The target is a halobacterial output domain-containing protein from Haloferacales.

Target sequence: MQPPVTNQHKIAPPVSATVGVVETVASIKGVRESDLQPLAEAVDTDFLDWLFEGTETTESPYAVVFSYSGYEITVRSDRTLTLRPK

Starting nanobody, numbered sequentially along the chain: QVQLVESGGGLVQPGGSLRLSCAASGFTFSEYDMNWYRQVPGQGLEWVTSIDTDGIAKYADSVKGRFTVSRDNPKSTVSLQMNSLKPEDTGVYYCMAFNVELQTRPHWGQGTQVTVSS

Here is the predicted structure of the unmutated complex.
Amino acid sequence: MQPPVTNQHKIAPPVSATVGVVETVASIKGVRESDLQPLAEAVDTDFLDWLFEGTETTESPYAVVFSYSGYEITVRSDRTLTLRPK
Amino acid sequence: QVQLVESGGGLVQPGGSLRLSCAASGFTFSEYDMNWYRQVPGQGLEWVTSIDTDGIAKYADSVKGRFTVSRDNPKSTVSLQMNSLKPEDTGVYYCMAFNVELQTRPHWGQGTQVTVSS
């Protein structure tokens, strides 16, 4: 499956940012989640998960950028996930 | 009053080194994970490195082997040694303190500019 130019996805509640990133990358690459490097090696997963659970924050979303499994990944506090091939 | 103050940024040529420092006050420093993020114009905050309350460090792949984070709990400081700097490392570097158990907003510094240009 070739994602669109932005490679934009939404991570639906109640799925955490950590789970959502791993599931999405595994799906795009056609592999099992267990075949991917642990996400905690590529980003602070506690802060990443806080982005979704900090719904009391302002409407101005945080965006966190990191490299994971061959993608530049952007996770936003509005649950938007963008993947760009490196 | 919670405060994080970054210092040590500047202009440096590719291949050069800088050491950033972040002085913390107004909270129990030893209970917080400490982080460095950087912002490049047109991008969100890119995670650079973290050092947890036990002193265990993690690094983004793009900086691994070149950057070293350390913390000094008695002095309430976190430092970032940046070696072999590249133009891609240019950005505003923010110190950030986070304690997931408190479930509060992260504490952010005001940032220090690092510019790597030939």

All complexes described here are computer models, and the binding outcomes drawn from them are predictions rather than measurements.

The first design carries p.Pro106Arg in CDR3 and is predicted to bind much worse than the starting nanobody. Pro106 rests against Phe47 and Trp50, two aromatic residues on a target helix. With arginine, the model finds no reliable binding arrangement. A long, charged side chain probably replaces the compact ring poorly, and the starting nanobody remains the current lead.

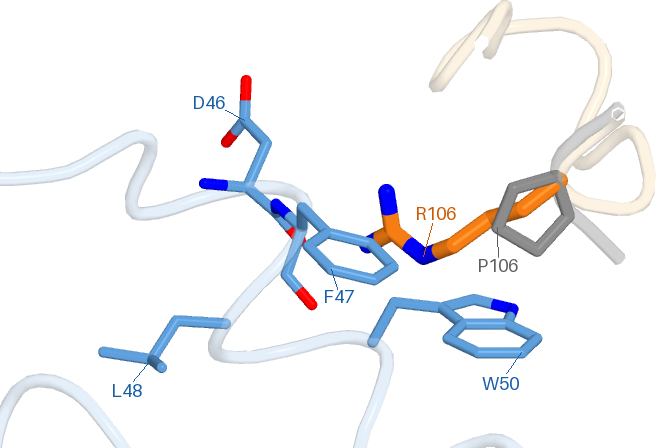
The p.Pro106Arg edit laid onto the earlier pose near target Asp46, Phe47, Leu48 and Trp50, with the old side chain gray, the new one orange and target residues blue. Here and below, any dashes link polar atoms that lie close in one sampled model; the description keeps to bonds found in a majority of the models.

With p.Phe98His, also in CDR3, the nanobody is much less likely to bind, by the model. Phe98 lies against target Asp46, Phe47 and Trp50, whereas the histidine variant cannot be placed with confidence. Histidine keeps a flat ring but is smaller and more polar, which may suit this largely hydrophobic patch less well.

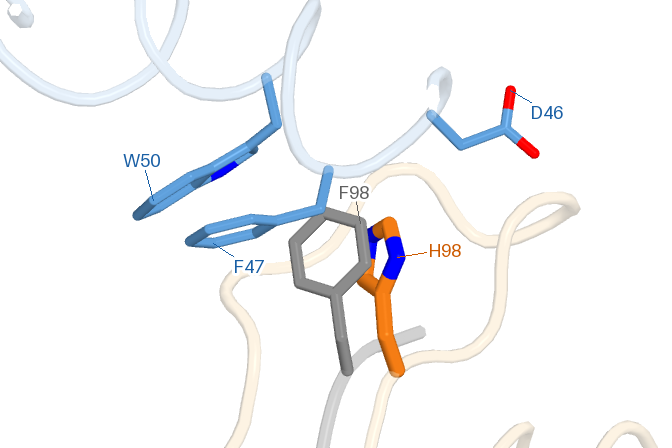
The p.Phe98His edit beside target Asp46, Phe47 and Trp50.

Pairing p.Asn35Leu in CDR1 with p.Phe98Asp is predicted to destabilize the complex severely. Asn35 only grazes target Asp44, while the second edit removes an aromatic contact and would put a negative charge near target Asp46. That charge is a plausible cause, but no dependable pose emerges and the two effects cannot be separated.

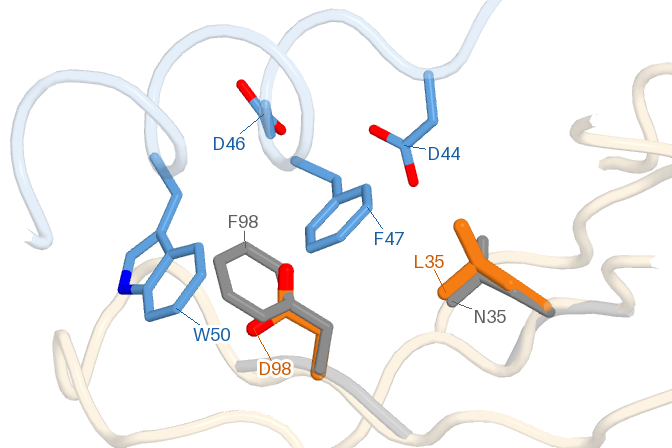
The p.Phe98Asp and p.Asn35Leu edits laid onto the earlier pose, with target Asp44, Asp46, Phe47 and Trp50.

The design combining the CDR3 edits p.Met96Leu and p.Arg105Tyr comes out far behind in the prediction. In the current lead, Met96 touches target Phe47 and Arg105 lies along target Trp50. Branched leucine and rigid tyrosine may fit less readily than these flexible side chains, although the uncertain pose leaves the cause open.

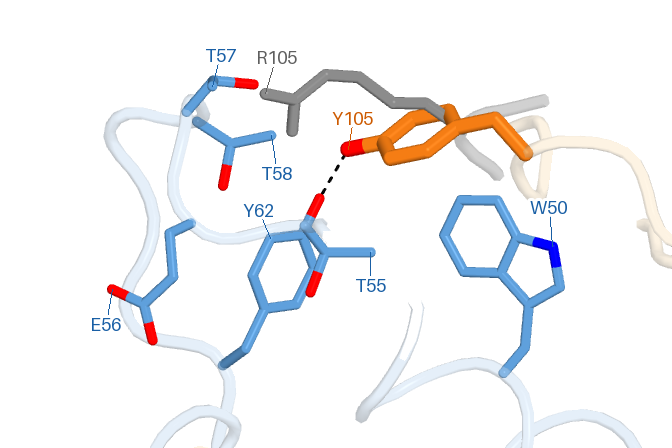
The p.Arg105Tyr edit with target Trp50, Thr58, Tyr62 and neighboring residues.

Together, p.Val100Lys and p.Arg105Ile in CDR3 give a design that is predicted to bind better. Val100 has no consistent contact, but Lys100 reaches target Asp46, bringing a positive side chain to an acidic spot. Ile105 keeps the contact with target Trp50 that arginine makes. Neither edit can be credited alone, and both are carried forward in what is now the current lead.

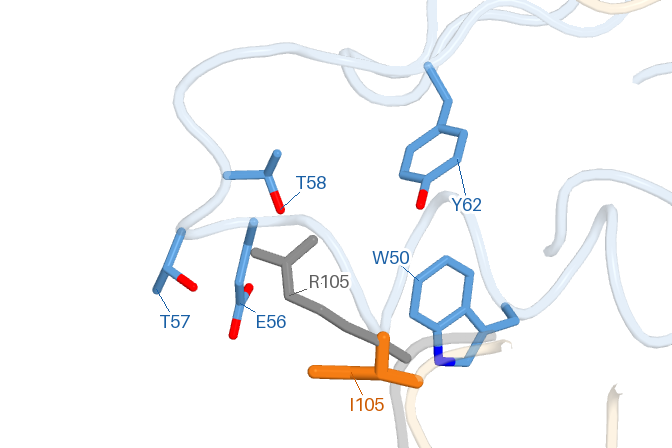
The p.Arg105Ile edit with target Trp50, Glu56, Thr57, Thr58 and Tyr62.

Adding p.Phe98Tyr yields what is expected to be a much weaker binder. The contacts of Phe98 with target Asp46, Phe47 and Trp50 give way to a complex that the model cannot settle. Tyrosine differs by only a hydroxyl group, which suggests little tolerance for extra length or polarity here.

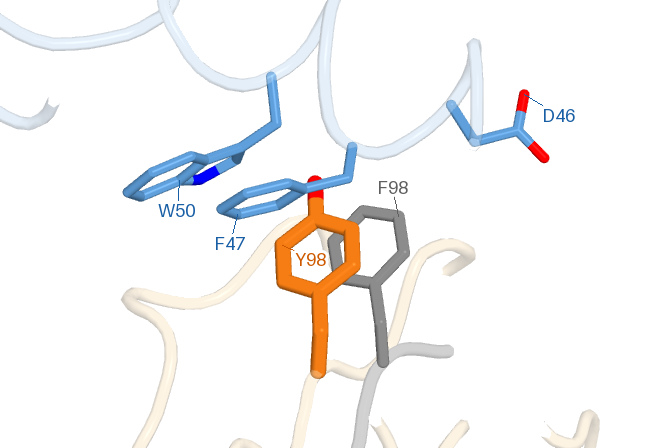
The p.Phe98Tyr edit near target Asp46, Phe47 and Trp50.

The edit p.Ile105Glu is predicted to stabilize the complex greatly. Like isoleucine, glutamate lies against target Trp50, but it also forms a hydrogen bond with Tyr62 in a target loop. The position seems to reward a side chain with a nonpolar stem and a hydrogen-bond acceptor at its tip. This design, with Lys100 and Glu105, becomes the current lead.

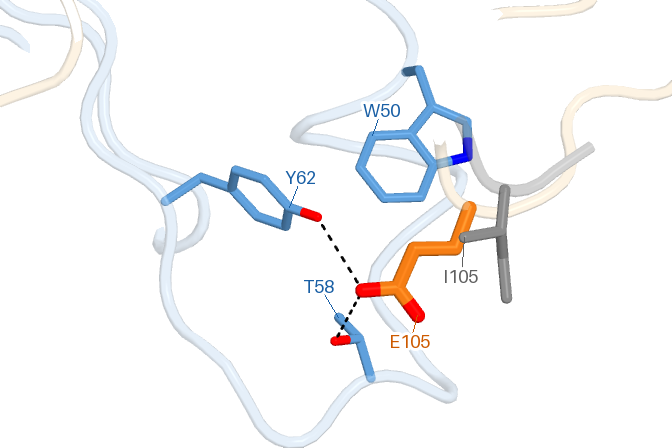
The p.Ile105Glu edit with target Trp50, Thr58 and Tyr62.

A design with p.Asp33Tyr in CDR1 comes out behind in the prediction. Asp33 sits close to the like charges of target Asp44 and Asp46, and tyrosine removes that apparent repulsion without making a lasting contact. Two hydrogen bonds disappear elsewhere: the backbone-mediated one between binder Gln103 and target Trp50, and that between Glu105 and target Tyr62. An indirect shift in CDR3 may outweigh any electrostatic relief.

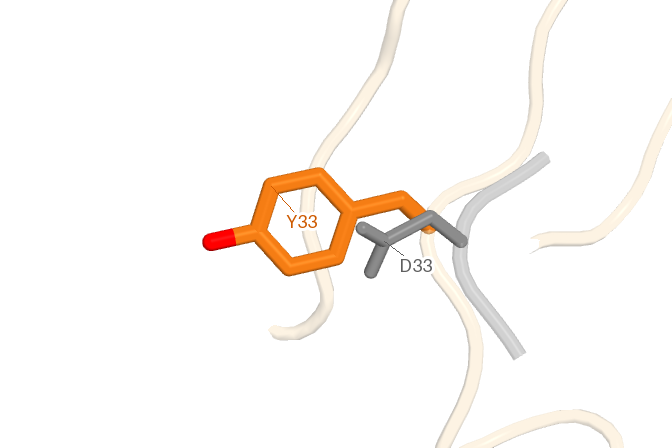
The p.Asp33Tyr edit, with no target residue near enough to be drawn.

When p.Asp33Tyr is combined with p.Thr104Lys in CDR3, the design is predicted to bind much worse than the current lead. Tyr33 again finds no steady partner, and residue 104 only brushes target Trp50 as either threonine or lysine. Binder Lys100 even gains a salt bridge with target Asp46. The larger setback than with p.Asp33Tyr alone suggests a cost from Lys104, though the contacts do not explain it.

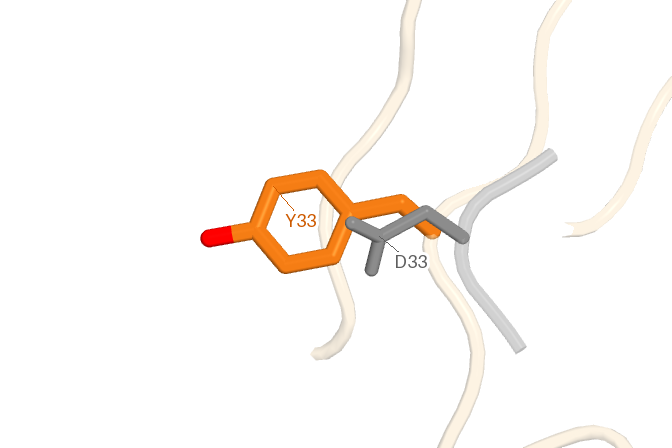
The p.Asp33Tyr edit of the paired design, with no target residue within drawing range.

The edit p.Phe98Tyr, this time alongside Glu105, makes the nanobody far less likely to bind, by the model. Tyr98 still meets target Asp46 and Trp50 but loses the contact that phenylalanine makes with target Phe47. Accommodating the hydroxyl may displace the ring from that aromatic partner.

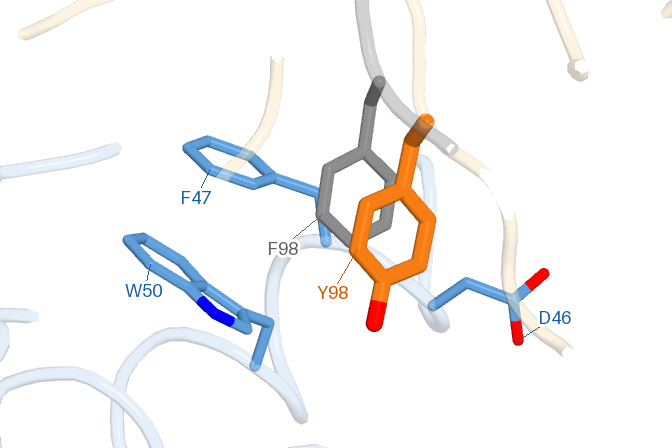
The p.Phe98Tyr edit in the Glu105 background, with target Asp46, Phe47 and Trp50.

With p.Glu101Ile in CDR3, the design comes out about level in the prediction. Neither glutamate nor isoleucine engages the target consistently, which fits the indifference to so large a chemical change. The current lead keeps Glu101.

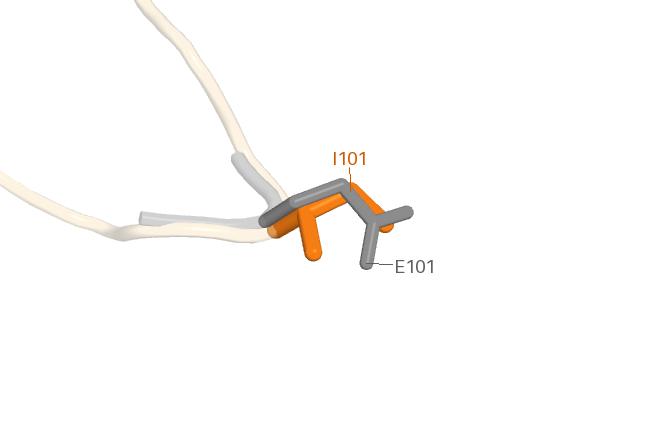
The p.Glu101Ile edit, with no target residue close enough to appear.

Introducing p.Pro106Phe is predicted to destabilize the complex markedly. Proline fits against target Phe47 and Trp50, but phenylalanine leaves no trustworthy pose. Since a hydrophobic replacement fares poorly just as a charged one does, the small size of proline or its restraint on the loop backbone probably matters.

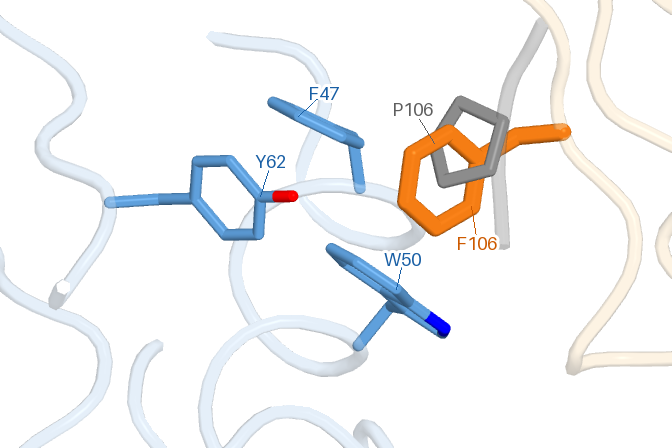
The p.Pro106Phe edit with target Phe47, Trp50 and Tyr62.

The p.Phe98Arg design is expected to be a far weaker binder. Arginine retains the contact with target Asp46 but gives up those with Phe47 and Trp50. The backbone hydrogen bonding between binder framework Trp47 and target Val65 is also lost, as is the bond from Gln103 to target Trp50. Asp33 is no longer close to target Asp46, but neither this nor the complementary charge appears to compensate for the missing aromatic contacts.

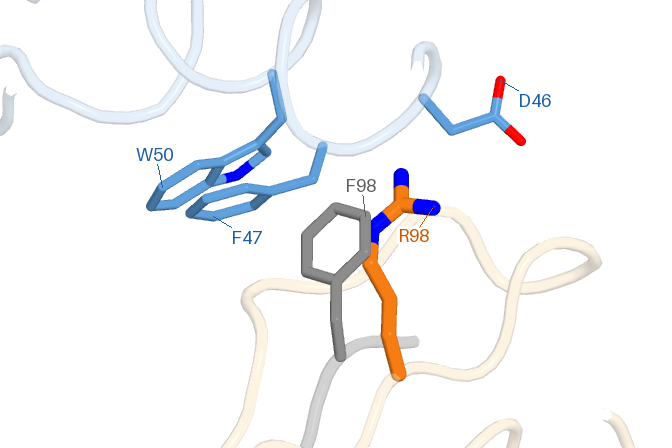
The p.Phe98Arg edit beside target Asp46, Phe47 and Trp50.

Restoring the original residue with p.Glu105Arg gives a design predicted to bind worse. Arginine still lies along target Trp50 but lacks the hydrogen bond to Tyr62, and a new bond between binder Ser50 and target Asp44 does not make up the difference. This supports the inference that the value of glutamate lies in its acceptor group.

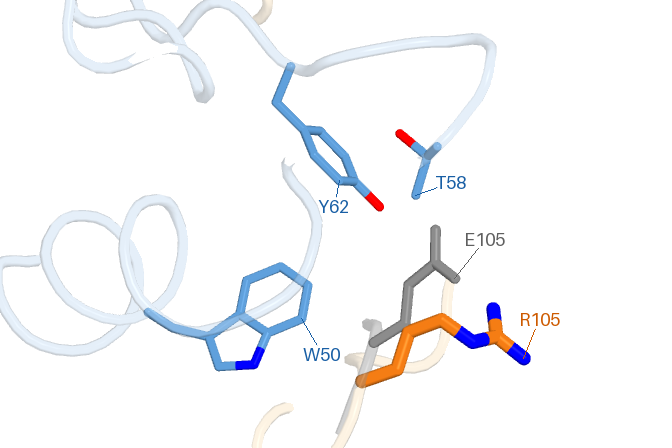
The p.Glu105Arg edit with target Trp50, Thr58 and Tyr62.

The pair p.Thr104Ser and p.Glu105Val comes out far behind in the prediction. Residue 104 remains at the margin of target Trp50, and Val105 touches that ring but cannot hydrogen-bond to Tyr62. Binder Gln103 loses its bond to Trp50 and framework Trp108 parts from target Phe47, although Lys100 gains a salt bridge with Asp46. The result fits a preference for glutamate, but the serine may also contribute.

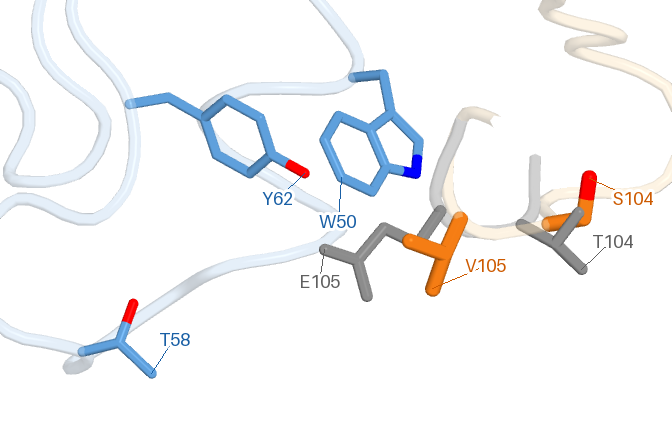
The p.Glu105Val and p.Thr104Ser edits with target Trp50, Thr58 and Tyr62.

Combining p.Phe98Ile with p.Glu105Ile leaves the nanobody much less likely to bind, by the model, and no convincing arrangement is found. The edits remove both the ring that meets target Asp46, Phe47 and Trp50 and the acceptor for target Tyr62. Ile105 is already predicted to trail glutamate by a wide margin, so the separate effect of Ile98 is unknown.

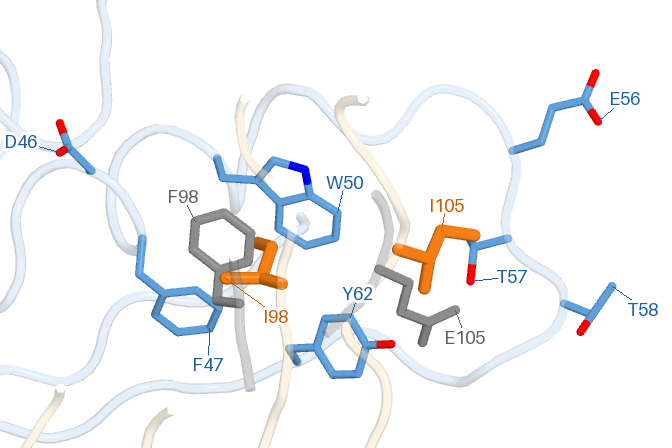
The p.Phe98Ile and p.Glu105Ile edits with target Asp46, Phe47, Trp50, Tyr62 and nearby residues.

The design with p.Lys100Ile and p.Glu105Arg is predicted to bind much worse. Ile100 still touches target Asp46 but offers no opposite charge, and Arg105 contacts Trp50 without bonding to Tyr62. The hydrogen bonds from binder Gln103 to Trp50 and from Trp108 to Tyr62 are lost too. The setback exceeds that of p.Glu105Arg alone, suggesting that lysine contributes at position 100.

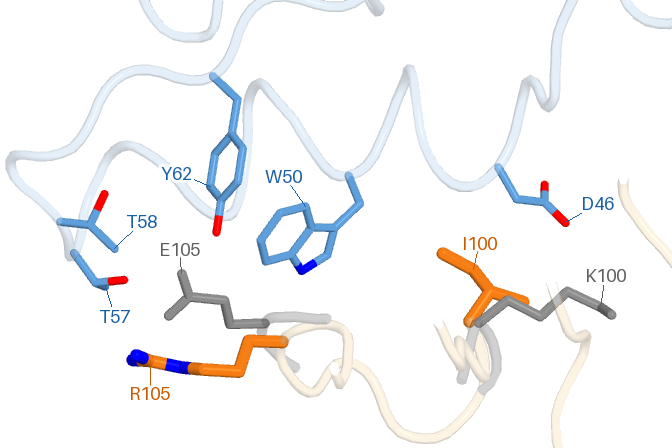
The p.Glu105Arg and p.Lys100Ile edits with target Asp46, Trp50, Thr57, Thr58 and Tyr62.

The best design overall carries p.Val100Lys and p.Arg105Glu relative to the starting nanobody. It is expected to be a much stronger binder than that starting point, although its modeled interface is only moderately certain.

Final sequence: QVQLVESGGGLVQPGGSLRLSCAASGFTFSEYDMNWYRQVPGQGLEWVTSIDTDGIAKYADSVKGRFTVSRDNPKSTVSLQMNSLKPEDTGVYYCMAFNKELQTEPHWGQGTQVTVSS

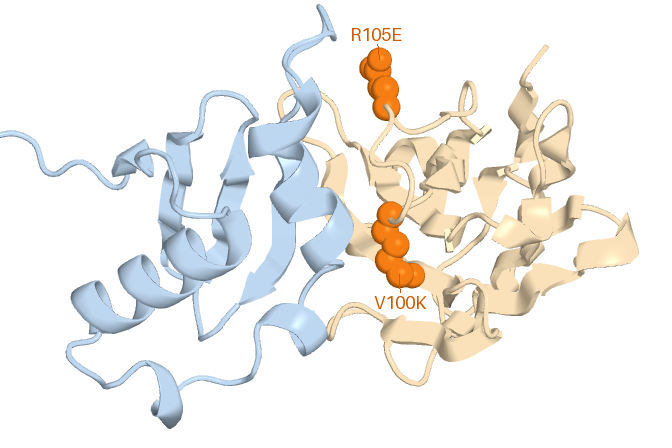
The whole final complex, with the target pale blue, the binder pale orange and the side chains that differ from the start as orange spheres.

The predictions favor a binder that closely covers the target's helical Phe47 and Trp50, using an unsubstituted phenyl ring at position 98 and a compact proline at 106. Binder Tyr37, Met96 and Trp108 add contacts to Phe47. Around this core, the models prefer glutamate at 105, lying along Trp50 and hydrogen-bonding to Tyr62, and probably a positive side chain at 100 near Asp46. Hydrogen bonds from Gln103 to Trp50 and from Trp108 to Tyr62 accompany this arrangement.

The rest of the modeled interface is untested by edits. Binder framework Leu45 and Trp47 pair through their backbones with the target strand at Ala63 and Val65, Trp47 also contacts target Ala42 and Val43, and Lys58 in CDR2 bonds to the backbone of target Ala40.

The predictions argue against polar or charged replacements at binder position 98, bulky residues at 106, and side chains at 105 that cannot accept the bond from Tyr62. They also favor keeping Asp33 over tyrosine despite its acidic neighbors on the target, and show that a gained salt bridge need not mean a better design.